User: The target is a nuclear transport factor 2 family protein from Geovibrionaceae.

Target sequence: MTETLTPSEIIQFRAECYRNLDGRGVFSLYSERSELCRFFSEESFHDHFSRQTAGSTHAGVKIVSEQCKGGLAEVKYIEYIHEGALLVSYYSKTALVTEDGQWKILRESREMRKNAITT

Starting nanobody, numbered sequentially along the chain: QVQLQESGGGLVQPGGSLRLSCAASGFTISDFDMYWVRQAPEKGLEWVSTIMMDGNKKYYKDSVKGRFTVSRDNAKNTLYLQMNSLKPEDAAQYYCATDVSKSGYIEFYRGQGTQVTVSS

The two are predicted to dock like this:
């Protein structure tokens, strides 16, 4: 049974999926129109995810803003990621659309925050 | 500095074969998962095949399974797509691609593509 998550809850759930090494969970949050779904099948993403994330760990998300209008949403947030011995952070923006009554990730962008790196 | 250059496209009849090549520079292809994607005129990109960085796991879109084979030559830093039993629906611009993934984001890179045309 599928829960209806808000746009911000989608971003937070994705972070949880990364922490739990749940690649299928990550894949399920993306719109079929997203680049991720155009470059991967579910199975190829699952195998890619299990290997490619081994050198980093998702450390958390801070939601900055959420704007929803009809079937479109935009969430601005900060992501914290351990990359080896470094904690790095990104200012991130995600556009979402509804598909079958659920919010799905369509497009996103990131910029590394220079002053947020902690050693 | 990452560059991907596809080649080997052309015109073939239905049932024919082509072998596409993708020369990579600026990175070592055996350190990354590599993809073939395609785009028919006025359509979106469509995933075709993946070869995992260990070289033994390969995935194919159902419509090409059994007809297409992805492979690579690590010494030449080159990815290949062998396409057999080509059909008109396989006609498209073919791109090789890779990504850089970290927890929380994925960035995709692709070449300029090579055209495959299938006509009677």
């Amino acid at each position: 049974m599928t829960e209806t998550l808000t746009p911000s809850e989608i971003i937070q759930f994705r972070a949880e999926c990364y922490r739990n090494l749940d690649g299928r969970g990550v894949f399920s949050l993306y719109s079929e129109r997203s680049e991720l779904c155009r470059f991967f099948s579910e199975e190829s993403f699952h195998d890619h995810f299990s290997r490619q994330t081994a050198g980093s760990t998702h450390a958390g998300v801070k939601i900055v803003s959420e704007q929803c209008k009809g079937g479109l949403a935009e969430v601005k947030y900060i992501e914290y990621i351990h990359e080896g011995a470094l904690l790095v952070s990104y200012y991130s923006k995600t556009a979402l659309v509804t598909e079958d009554g659920q919010w799905k990730i369509l497009r996103e962008s990131r910029e590394m925050r220079k002053n947020a790196i902690t050693t | 500095q990452v560059q991907l250059q596809e080649s080997g496209g052309g015109l073939v009849q239905p049932g024919g074969s082509l072998r596409l090549s993708c020369a990579a520079s600026g990175f070592t292809i055996s350190d990354f998962d590599m993809y073939w994607v395609r785009q028919a005129p006025e359509k979106g990109l469509e995933w075709v095949s993946t070869i995992m960085m260990d070289g033994n796991k390969k995935y194919y879109k159902d419509s090409v399974k059994g007809r297409f084979t992805v492979s690579r030559d690590n010494a030449k830093n080159t990815l290949y797509l062998q396409m057999n039993s080509l059909k008109p629906e396989d006609a498209a611009q073919y791109y090789c691609a890779t990504d850089v993934s970290k927890s929380g984001y994925i960035e995709f890179y692709r070449g300029q593509g090579t055209q495959v045309t299938v006509s009677s």

Model: All structures and outcomes here are computed predictions, and none has been checked by experiment.

User: What does F108->V do in the binder's CDR3?

Model: The design is predicted to bind worse than the starting nanobody, which remains the reference. F108 rests against the target's E35, L36, F39 and F40. Valine probably cannot span this mostly hydrophobic patch, though the mutant has no reliable pose to confirm it.

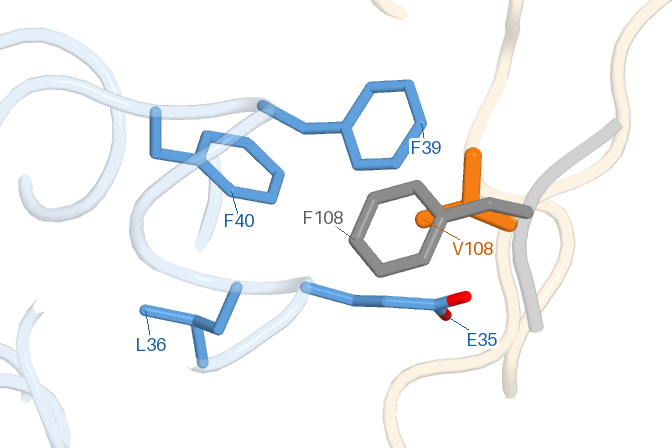
F108->V beside target E35, L36, F39 and F40, with the old side chain gray, the new one orange and target residues blue. Dashes in these pictures mark polar contacts in a single prediction; some don't hold up in repeat predictions, and the text doesn't count them.

User: What about M52->K in CDR2?

Model: It is also predicted to bind worse, so methionine stays. M52 lies against the target's D47, H48 and R51. The mutant cannot be placed with confidence, but a positive charge near R51 may be unfavorable despite the neighboring acid.

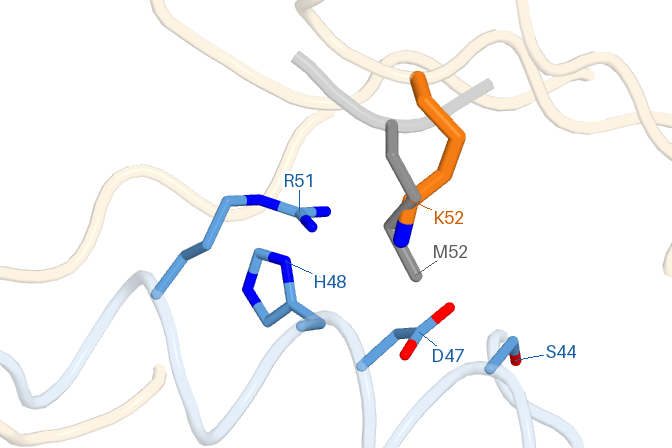
M52->K with target S44, D47, H48 and R51.

User: And S103->A in CDR3?

Model: This design is predicted to bind better and becomes the reference. Alanine keeps serine's backbone hydrogen bond to target S56 and its contact with H58, and also settles against S56 and T57. A small nonpolar group seems to fit more snugly than the hydroxyl.

Elsewhere, binder Y35 gains contact with target F39 while binder L45 loses it. Target H48 gains packing with the binder's D99 but loses its hydrogen bond to D33.

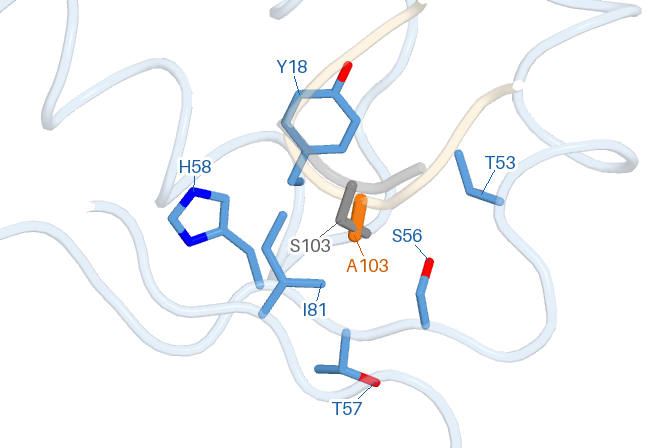
S103->A with target S56, T57 and H58.

User: How does D99->L fare in CDR3?

Model: It is predicted to bind far worse than the new reference and is dropped. D99 both touches and hydrogen-bonds to target H48. Leucine's side chain cannot make that bond, a likely cause, although no dependable pose emerges.

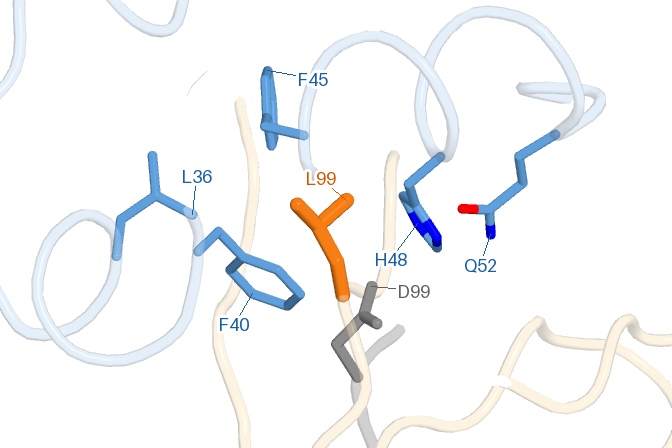
D99->L with target F40, F45, H48 and Q52.

User: What happens with I106->P in the same loop?

Model: Predicted binding is much worse, so isoleucine stays. I106 leans on target F45. Proline could remove that hydrophobic contact and constrain the loop's backbone, but the mutant's placement is too uncertain to tell.

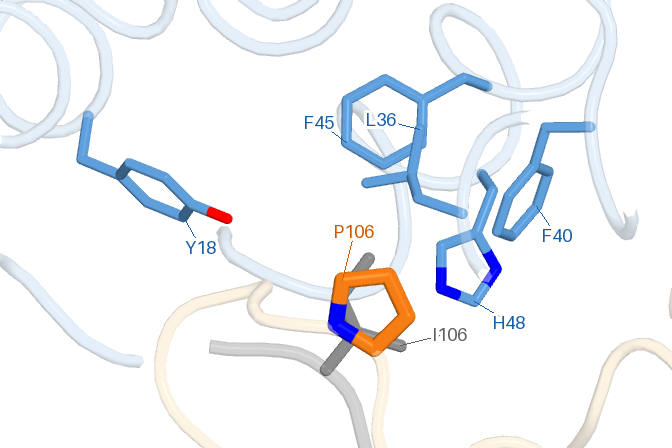
I106->P with target L36, F40 and F45.

User: And G104->V, also in CDR3?

Model: The design is predicted to bind far worse and is set aside. G104 only grazes the target's R14, Y18, H58, E79, I81 and R110. Those faint contacts do not explain the loss, and valine gives no trustworthy pose. The loop may need glycine's small size or backbone freedom.

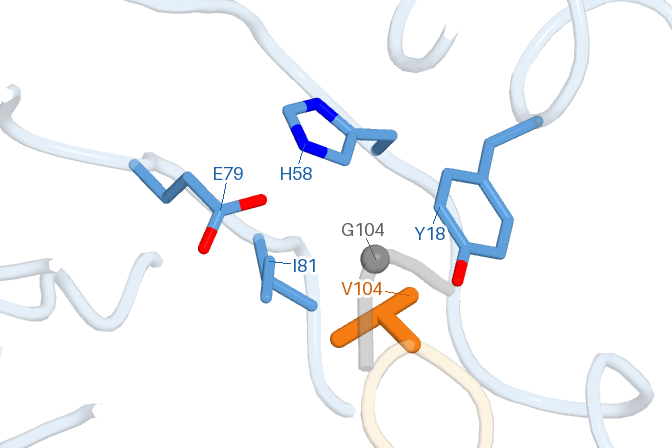
G104->V with target Y18, H58, E79 and I81.

User: What does F108->V do now that the binder carries A103?

Model: Here it is predicted to bind far worse, and F108 is kept. The ring still covers target E35, L36, F39 and F40 in the reference, and valine again leaves the pose unresolved. A103 apparently cannot make up for losing the ring.

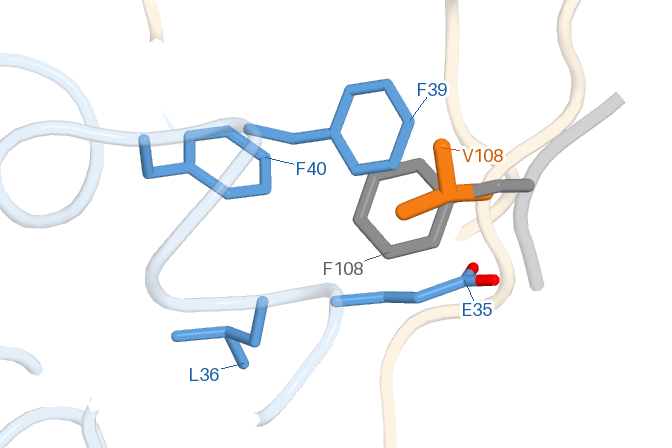
F108->V in the A103 background, with target E35, L36, F39 and F40.

User: What about Y105->E in CDR3?

Model: Much worse binding is predicted, so the reference stands. Y105 sits against target I81, Y90 and R110 and hydrogen-bonds to Y90. Glutamate might in principle pair with R110, but no convincing complex appears, suggesting that charge cannot replace the ring's broad contact.

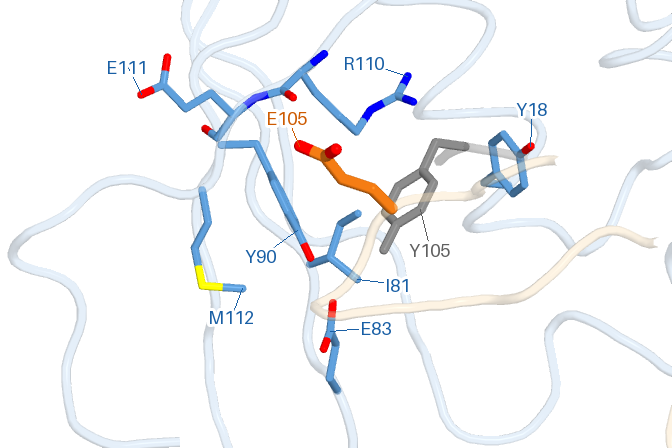
Y105->E laid onto the reference pose, with target I81, Y90 and R110.

User: And Y105->D?

Model: This too is predicted to bind far worse, and tyrosine stays. Aspartate is shorter still and yields no reliable pose. Both acids probably forfeit the packing against target I81, Y90 and R110.

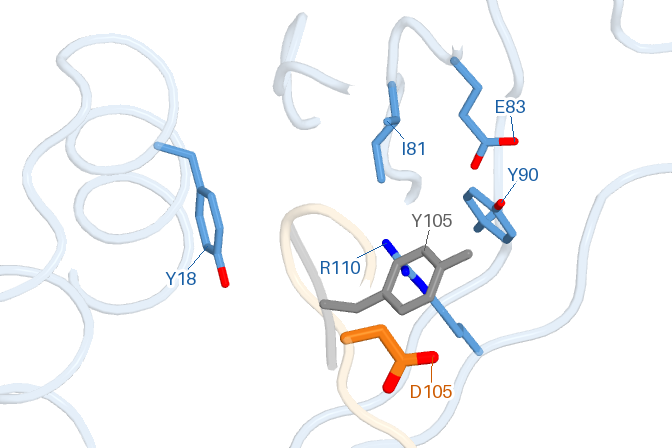
Y105->D with target I81, E83, Y90 and R110.

User: How does K102->Y fare in CDR3?

Model: It is predicted to bind worse and is not kept. K102 contacts target S56 and E83, whereas tyrosine instead makes a backbone hydrogen bond to target Q52. Lysine's positive charge plausibly suits the acidic E83 better.

Elsewhere, binder D33 trades packing for a hydrogen bond with target H48, binder A103 reaches target I81, and the binder's G104 backbone bonds to target Y18. However, binder D99 and Y105 lose packing against target H48 and Y90, respectively.

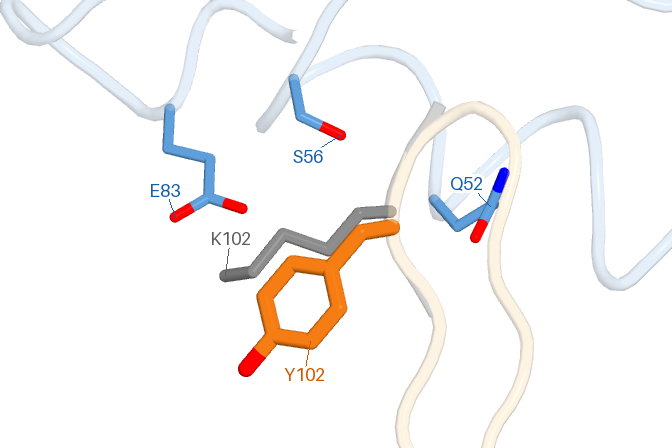
K102->Y with target Q52, S56 and E83.

User: What does A103->G do?

Model: The design is predicted to bind far worse, so alanine stays. A103 nestles against target S56, T57 and H58, with its backbone bonded to S56. Glycine removes the methyl group and may loosen the loop, though its own contacts cannot be established.

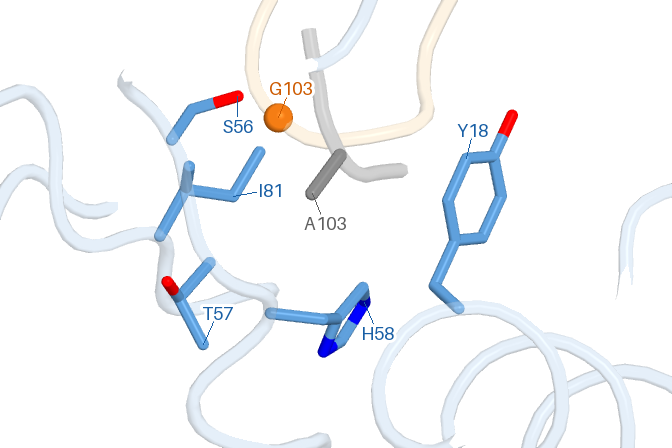
A103->G laid onto the reference pose, with target S56, T57 and H58.

User: What about M53->Y in CDR2?

Model: Predicted binding is about the same, and the reference keeps M53. Either side chain lies against target R51, so the ring seems to add little. At target H48, binder D33 gains a hydrogen bond, while binder D33 and D99 lose packing.

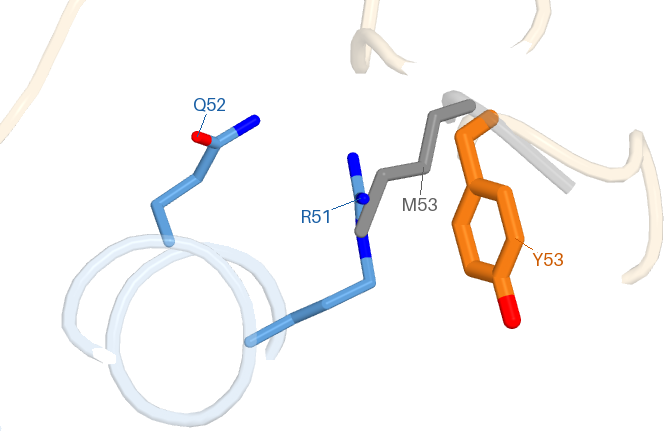
M53->Y with target R51 and Q52.

User: And A103->Q?

Model: It is predicted to bind far worse and is discarded. With no credible pose, one can only infer that glutamine is too large or polar for alanine's place against target S56, T57 and H58. Alongside serine and glycine, this points to a narrow preference for a methyl group.

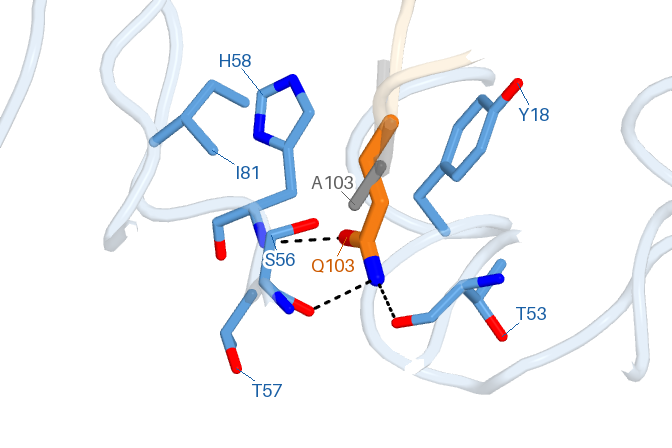
A103->Q with target S56, T57, H58 and I81.

User: What happens with M52->W?

Model: The design is predicted to bind better, and it becomes the reference. Methionine touches target D47, H48 and R51, while tryptophan rests on R51 alone. A broad aromatic face suits arginine's flat, positive end group, which may explain the gain and the contrast with lysine.

Binder I106 also gains contact with target F40. Meanwhile, binder D33 and M53 lose packing against target H48 and R51, respectively, and binder K57 loses a salt bridge to target D47. Contact quality seems to outweigh quantity here.

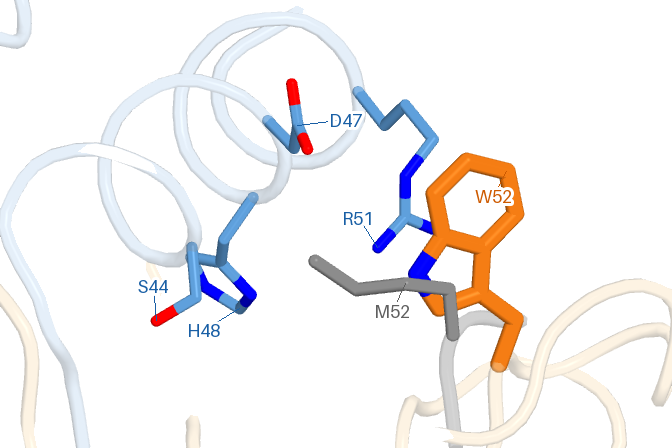
M52->W with target D47, H48 and R51.

User: How does G104->F fare?

Model: It is predicted to bind worse, so glycine stays. Where glycine merely brushes the surface, phenylalanine contacts target Y18, F49, T53, S56, T57, H58 and I81, and its backbone hydrogen-bonds to Y18.

The pose shifts, however. Binder L45, W47 and Y59 gain contacts with target R38, S41 and S44, respectively, but binder K102 leaves target E83, and binder A103 loses its bond and packing with target S56. As may happen with valine, added bulk seems to disturb the loop's fit.

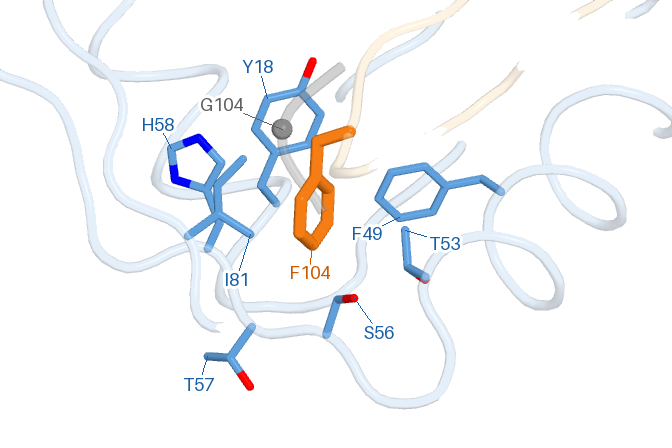
G104->F with target Y18, F49, T53, S56, T57, H58 and I81.

User: And W52->R?

Model: Worse binding is predicted, and tryptophan is retained. Arginine replaces the ring against target R51 with a nearby like charge, so repulsion is a likely cause, consistent with lysine's result. Binder I106 also loses target F40. Binder M53 regains target R51, and the binder's K102 and A103 backbones bond to target Q52, apparently without compensating.

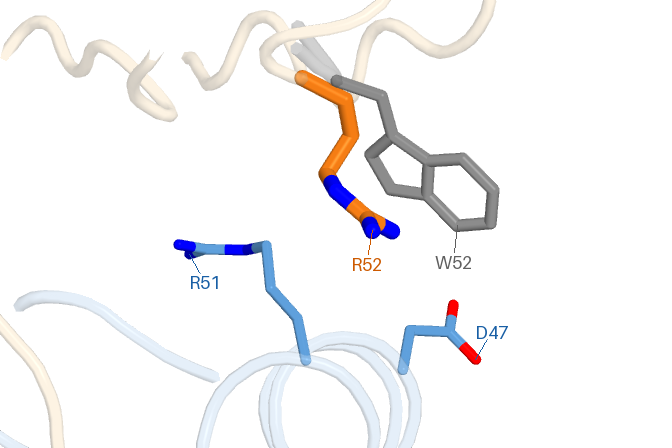
W52->R with target D47 and R51.

User: Which design is best overall?

Model: The nanobody carrying S103->A and M52->W is predicted to bind far better than the start, with moderate confidence in its modelled interface.

Final sequence: QVQLQESGGGLVQPGGSLRLSCAASGFTISDFDMYWVRQAPEKGLEWVSTIWMDGNKKYYKDSVKGRFTVSRDNAKNTLYLQMNSLKPEDAAQYYCATDVSKAGYIEFYRGQGTQVTVSS

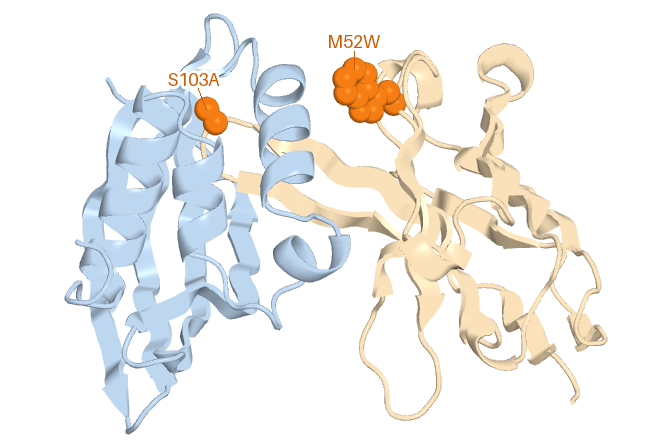
The whole final complex, with the target pale blue, the binder pale orange and the changed side chains W52 and A103 as orange spheres.

User: What does this target want from a binder?

Model: The predictions favor aromatic binder residues at separate patches: W52 on target R51, Y105 on target I81, Y90 and R110, and F108 on target E35, L36, F39 and F40. Binder Y35, V37, L45, A97 and I106 add hydrophobic contact around target F39 and F40, though of these only I106 is varied.

Target H48 takes hydrogen bonds from binder D33, Y35, D99 and S101, and the predictions favor keeping D99 over a nonpolar leucine. Further along CDR3, they favor a positive K102 near target E83, a small A103 against target S56 and T57, and glycine at 104. Binder position 53 accepts methionine or tyrosine.

They disfavor positive charge at binder position 52, tyrosine at 102, glycine or glutamine at 103, bulk at 104, acids at 105, proline at 106 and a smaller valine at 108.